# Nanobody variants against the phosphocarrier protein HPr

The starting design is a nanobody (VHH) modelled against the strands and a neighbouring helix of the phosphocarrier protein HPr from Rossellomorea. All structures and binding effects here are computed predictions, not experimental findings.

Target sequence: MRVQKVNICLIRGLSATNTSYFVQRARSFSSHVTLYKEGCCANGKDLMEVLDLDVRFGNHVTVMTEGEDESHAIVALVALLSGS

Starting nanobody: QVQLVESGGGLVQAGGSLRLSCAASGFTLSLAALAWFRRAPGKEREFVAAIIWFYGTTYYADSVKGRFTISRDHAKNTVSLQMNSLRPEDTAVYYCAAARPASRYPAREEPYDYWGQGTRVTVSA

Numbering is sequential along each chain and follows no antibody scheme. Target residues are labelled HPr; all others belong to the nanobody.

In CDR1, Leu31 lies against HPr Met1, His32, Met64, Thr65 and Glu66. In CDR2, Phe54 and Tyr55 meet around HPr Met64. CDR3 runs past HPr Cys41 to the acidic helix residues HPr Glu49 and Asp52. Each design is made from, and compared with, the best one so far, called the baseline.

## Design 1: Y55F/P111K

Tyr55 rests on HPr Tyr36 and Met64, while Pro111 in CDR3 has no steady target contact. In the presence of Y55F/P111K, predicted binding appears greatly enhanced.

Phe55 keeps both contacts and adds HPr Thr62, and Lys111 forms salt bridges with HPr Asp46 and Glu49. Either a less polar ring or the complementary charge could help. Both mutations enter the baseline.

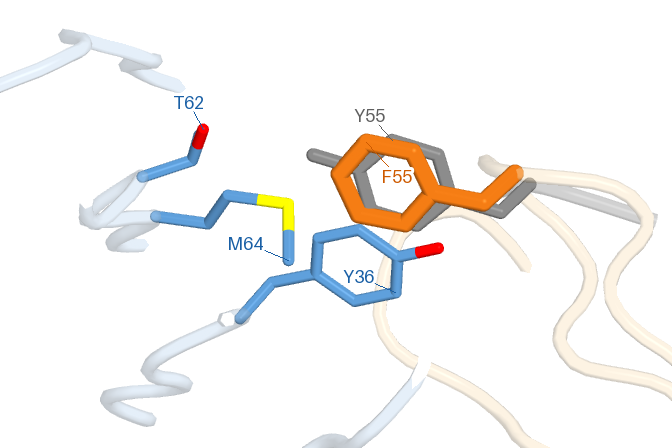
Y55F beside HPr Tyr36, Thr62 and Met64, with the old side chain gray, the new one orange and target residues blue. Here and below, any dashes link polar atoms that lie close in one sampled model; the text follows the consensus of the predictions, so the two can differ.

## Design 2: Y59L/S103Y

Tyr59 in CDR2 hydrogen-bonds to the backbone of HPr Gly39, and Ser103 in CDR3 to HPr Glu49. Per the model, Y59L/S103Y probably lowers affinity sharply.

The variant cannot be placed reliably on the target. Leucine lacks the bonding hydroxyl and tyrosine may be too large for the serine's site, but either explanation is conjecture. The baseline stands.

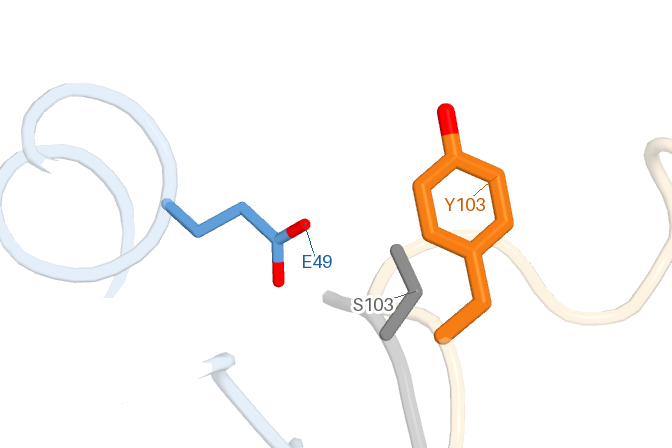
S103Y beside HPr Glu49.

## Design 3: K111N

Lys111 pairs with HPr Asp46 and Glu49. The K111N variant, set against the baseline, is predicted to be a much weaker binder.

Neutral Asn111 only grazes HPr Glu49, and both salt bridges disappear. This single mutation suggests that the acidic patch rewards a long, positively charged side chain. Lysine stays.

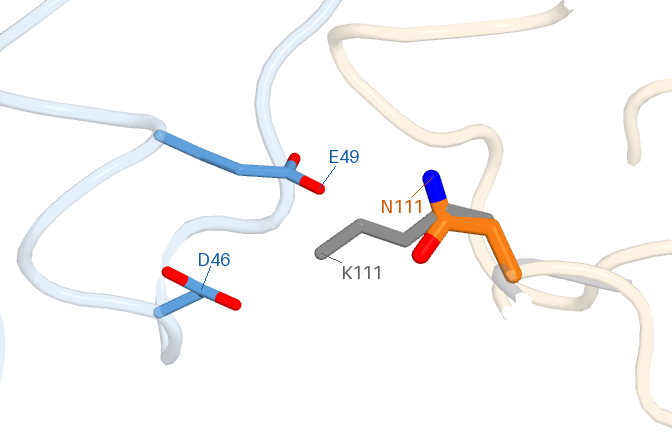
K111N beside HPr Asp46 and Glu49.

## Design 4: F55W

Phe55 sits against HPr Tyr36, Thr62 and Met64. The F55W variant probably binds better, according to the model.

Trp55 touches the same three residues, and its larger ring may cover them more fully. Elsewhere, Leu31 and Pro101 gain contact with HPr Thr34, while Thr57 leaves HPr Gly39. Trp55 joins the baseline.

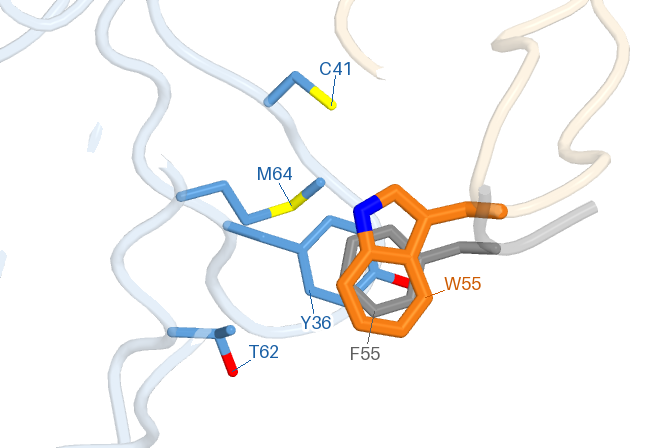
F55W among HPr Tyr36, Cys41, Thr62 and Met64.

## Design 5: W55F/K111E

Trp55 covers HPr Tyr36, Thr62 and Met64, and Lys111 bridges to HPr Asp46 and Glu49. Per the model, binding after W55F/K111E moves steeply downward from the baseline.

Phe55 keeps the same partners, but Glu111 puts a negative charge near HPr Glu49. Repulsion probably compounds the cost of the smaller ring. Neither mutation is kept.

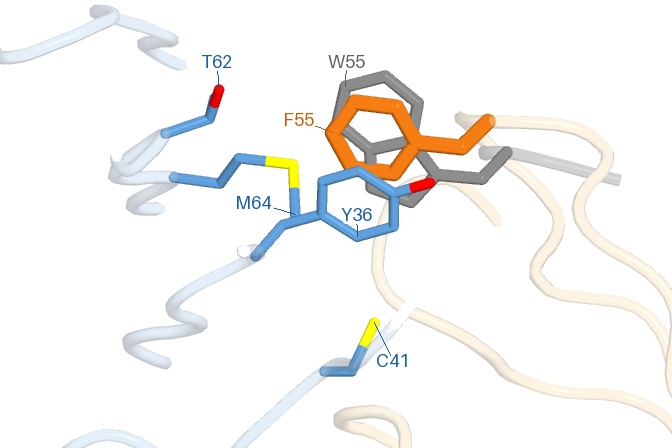
W55F among HPr Tyr36, Cys41, Thr62 and Met64.

## Design 6: W55F/A102G

Trp55 occupies the same patch, and Ala102 in CDR3 touches HPr Cys41. When it comes to W55F/A102G, predicted binding gets much worse.

Phe55 retains the ring's contacts, whereas Gly102 merely brushes HPr Cys41 and nearby residues. Glycine removes a methyl group and may loosen the loop, though its effect is mixed with the loss of tryptophan. The baseline is unchanged.

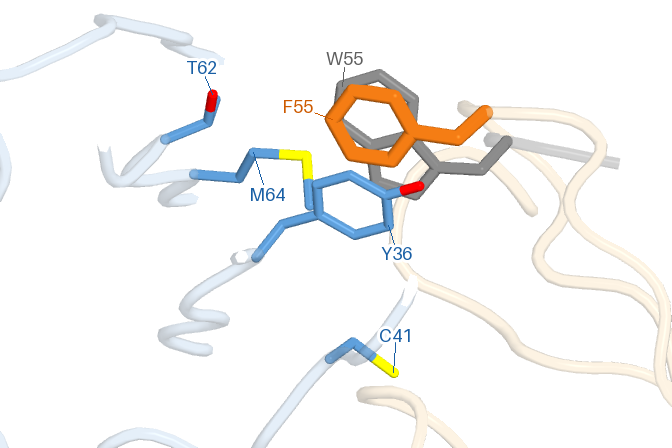
W55F with HPr Tyr36, Cys41, Thr62 and Met64.

## Design 7: W55I

Trp55 spans HPr Tyr36, Thr62 and Met64. In the presence of W55I, modelled binding appears greatly diminished.

Ile55 reaches only HPr Tyr36. Hydrophobicity alone seems insufficient, since a short, branched side chain cannot cover the surface that a broad ring does. Tryptophan stays.

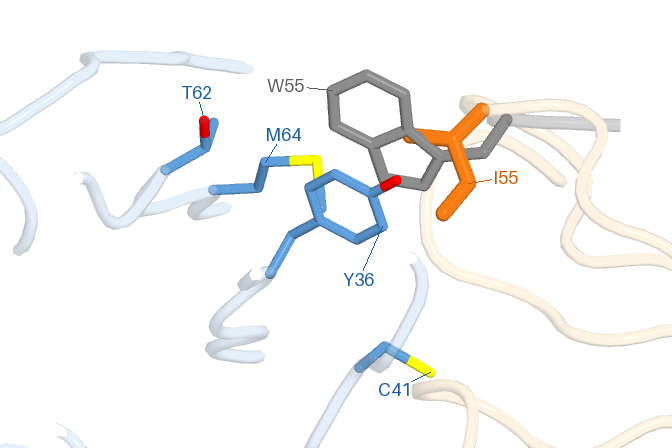
W55I among HPr Tyr36, Cys41, Thr62 and Met64.

## Design 8: T28I/P101N

In the baseline, Thr28 in CDR1 hydrogen-bonds to HPr Glu66, and Pro101 in CDR3 lies against HPr His32, Thr34 and Asn43. Per the model, T28I/P101N probably lowers affinity substantially.

Ile28 touches HPr Glu66 without the hydrogen bond, while Asn101 trades proline's packing for a hydrogen bond to HPr Thr34. The new bond apparently cannot repay these losses, although either mutation could dominate. Both are dropped.

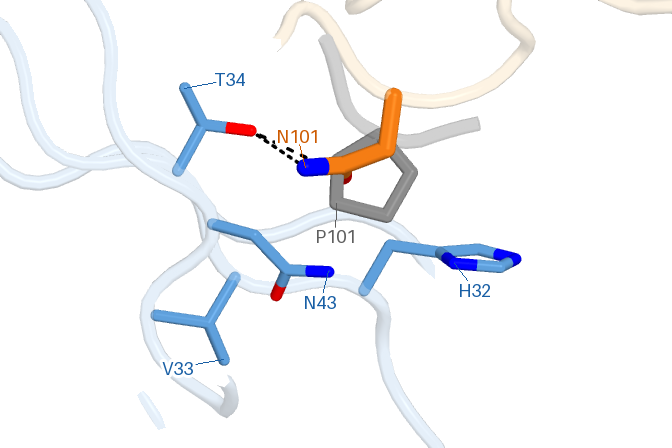
P101N beside HPr His32, Val33, Thr34 and Asn43.

## Design 9: Y59V/A102K

Tyr59 now only skims HPr Gly39, and Ala102 rests on HPr Cys41. The Y59V/A102K variant, set against the baseline, is computed to be a far weaker binder.

No dependable binding geometry emerges. Lysine may crowd a site that suits alanine, but the loss of Tyr59 could also matter. The baseline holds.

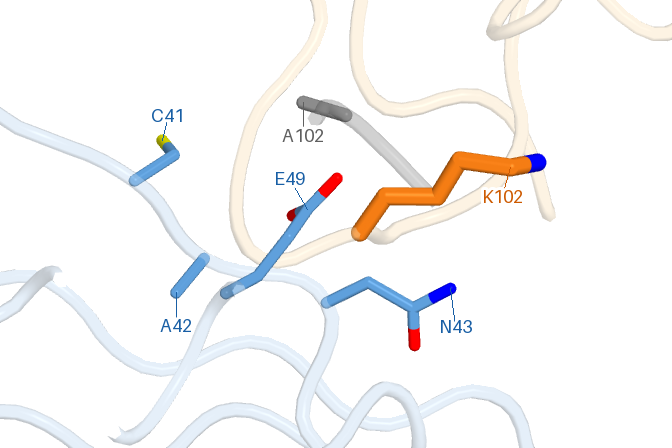
A102K overlaid on the baseline pose, with HPr Cys41, Ala42, Asn43 and Glu49.

## Design 10: F54A

Phe54 lies against HPr Met1 and Met64. The F54A variant is predicted to bind much worse.

Ala54 makes no lasting contact, and Leu31 and Pro101 both lose HPr Thr34. Methionines pack well against aromatic rings, and a methyl group is probably too small to substitute. Phenylalanine stays.

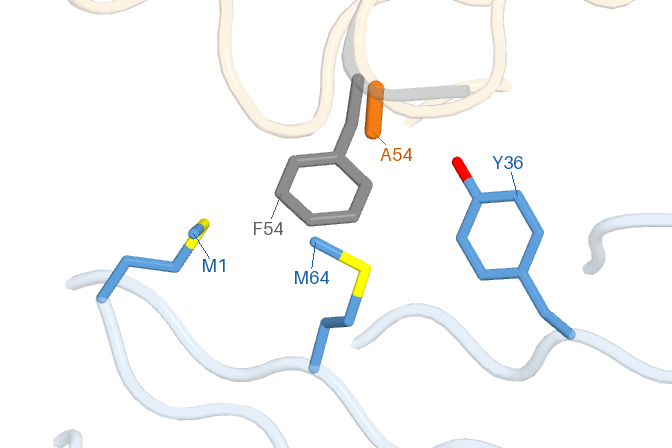
F54A beside HPr Met1, Tyr36 and Met64.

## Design 11: P101Y/A102P

Pro101 touches HPr His32, Thr34 and Asn43, and Ala102 touches HPr Cys41. Per the model, binding after P101Y/A102P moves upward relative to the baseline.

Tyr101 leans on HPr His32 and hydrogen-bonds to HPr Glu66, which loses its bond to Ser30. Pro102 and Trp55 now both contact HPr Thr34 and Cys41, and Phe54 gains HPr Val3, although Leu31 gives up some packing. The pair may settle CDR2 and CDR3 more snugly on the strands. Both mutations enter the baseline.

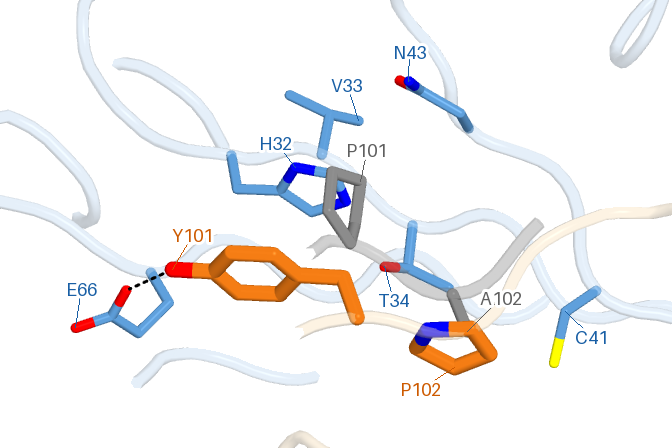
P101Y/A102P with HPr His32, Val33, Thr34, Cys41, Asn43 and Glu66.

## Design 12: P102N/Y105Q

Pro102 contacts HPr Thr34 and Cys41. Tyr105 in CDR3 lies along HPr Glu49 and hydrogen-bonds to HPr Asp52. With P102N/Y105Q, predicted binding gets much worse.

The model finds no convincing placement, so contacts cannot explain the result. Losing proline's rigidity or tyrosine's ring could each contribute. Neither mutation is kept.

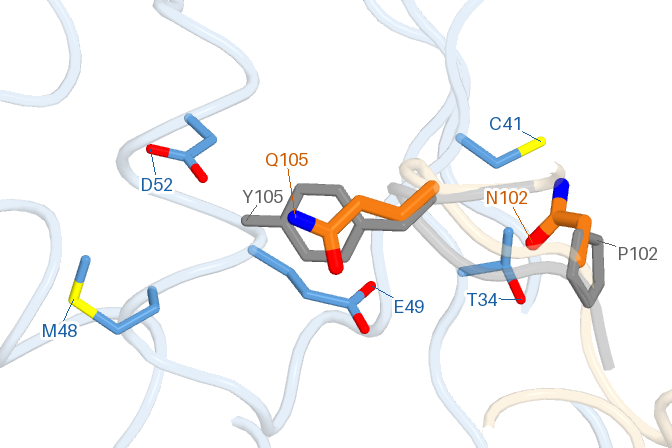
P102N/Y105Q overlaid on the baseline pose, with HPr Thr34, Cys41, Met48, Glu49 and Asp52.

## Design 13: W55M/Y105H

Trp55 now covers HPr Thr34, Tyr36, Cys41, Thr62 and Met64, while Tyr105 meets HPr Glu49 and Asp52. In the presence of W55M/Y105H, computed binding appears severely diminished.

The placement is again uncertain. Shrinking two large aromatic residues may weaken the hold on both strands and helix, but their shares cannot be separated. The baseline stands.

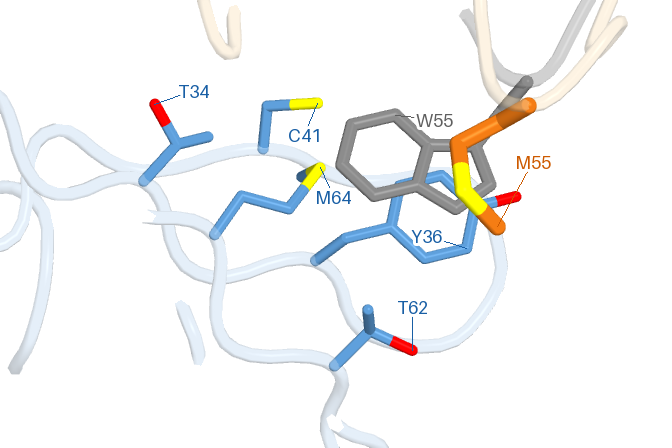
W55M among HPr Thr34, Tyr36, Cys41, Thr62 and Met64.

## Design 14: F54R

Phe54 rests on HPr Met1, Val3 and Met64. Per the model, F54R probably lowers affinity.

Arg54 keeps HPr Val3 but loses both methionines. Its aliphatic stem may supply some packing, while its charged tip seems poorly matched to this nonpolar patch. Phe54 is retained.

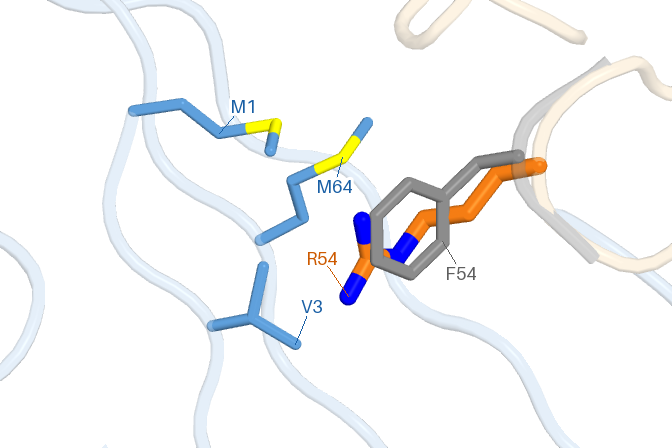
F54R beside HPr Met1, Val3 and Met64.

## Design 15: F54Y/Y105R

Phe54 touches HPr Met1, Val3 and Met64, and Tyr105 engages HPr Glu49 and Asp52. The F54Y/Y105R variant, set against the baseline, is expected to be a much weaker binder.

Tyr54 preserves the ring's contacts, whereas Arg105 finds no steady partner. Position 105 is therefore the likelier cause, though it is not tested alone. A positive charge near acidic residues does not guarantee a salt bridge. Both mutations are dropped.

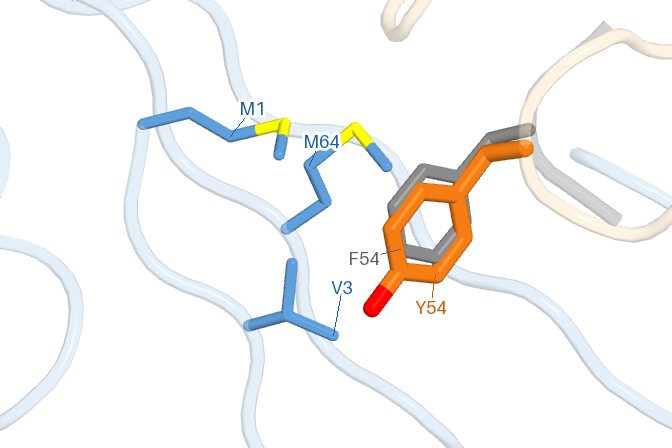
F54Y beside HPr Met1, Val3 and Met64.

## Design 16: Y101P

Tyr101 contacts HPr His32 and hydrogen-bonds to HPr Glu66. The Y101P variant probably binds far worse, according to the model.

Pro101 touches HPr His32 and Asn43. Ser30 regains its bond to HPr Glu66, but Trp55 loses HPr Thr34 and Cys41, and Pro102 loses HPr Thr34. Because Pro102 remains, this reversal isolates the tyrosine, which appears to support its neighbours' packing as well as making its own contacts. Tyr101 stays.

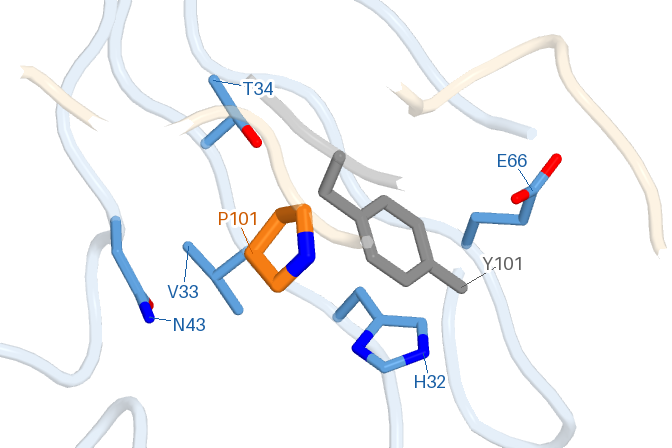
Y101P with HPr His32, Val33, Thr34, Asn43 and Glu66.

## Design 17: T57Q/R104N

Thr57 in CDR2 hydrogen-bonds to HPr Tyr36 and touches HPr Gly39. Arg104 in CDR3 stretches across HPr Cys40, Cys41, Glu49 and Asp52. Its backbone hydrogen-bonds to HPr Cys41 and Glu49, and its side chain to the backbone of HPr Asp52. Per the model, binding after T57Q/R104N moves sharply downward.

No trustworthy arrangement is obtained. Asparagine probably lacks arginine's reach, and glutamine may fit threonine's site poorly. The baseline is unchanged.

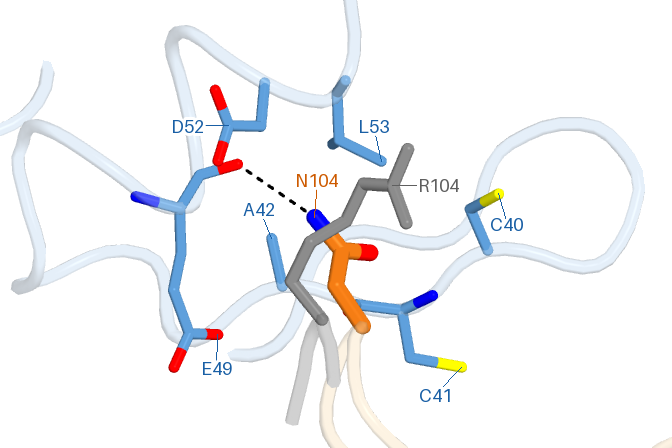
R104N with HPr Cys40, Cys41, Ala42, Glu49, Asp52 and Leu53.

## Y55W/P101Y/A102P/P111K on the target

Design 11 is the best of the series. It differs from the start by Y55W/P101Y/A102P/P111K, is predicted to bind far better, and has a confidently modelled interface.

Final nanobody: QVQLVESGGGLVQAGGSLRLSCAASGFTLSLAALAWFRRAPGKEREFVAAIIWFWGTTYYADSVKGRFTISRDHAKNTVSLQMNSLRPEDTAVYYCAAARYPSRYPAREEKYDYWGQGTRVTVSA

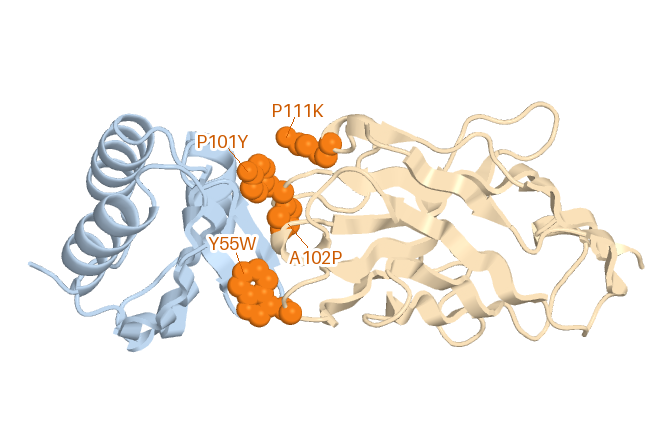
The whole complex, with HPr pale blue, the nanobody pale orange and side chains that differ from the start as orange spheres.

On the target's strands, the predictions favor aromatic side chains: Phe54 over HPr Met1, Val3 and Met64, the broad Trp55 across the patch around HPr Tyr36, and Tyr101 against HPr His32 with a hydrogen bond to HPr Glu66. At the acidic helix they favor the positive Lys111, which keeps its salt bridge to HPr Glu49. Single mutations support all four choices.

The predictions also favor keeping the compact Pro102 against HPr Thr34 and Cys41, the long Arg104, and the hydrogen-bonding Thr57, Tyr59 and Tyr105, although these positions change only in paired mutations. The changes to avoid, per the model, are small or charged residues at 54, smaller side chains at 55, a return to proline at 101, and asparagine or an acidic residue at 111.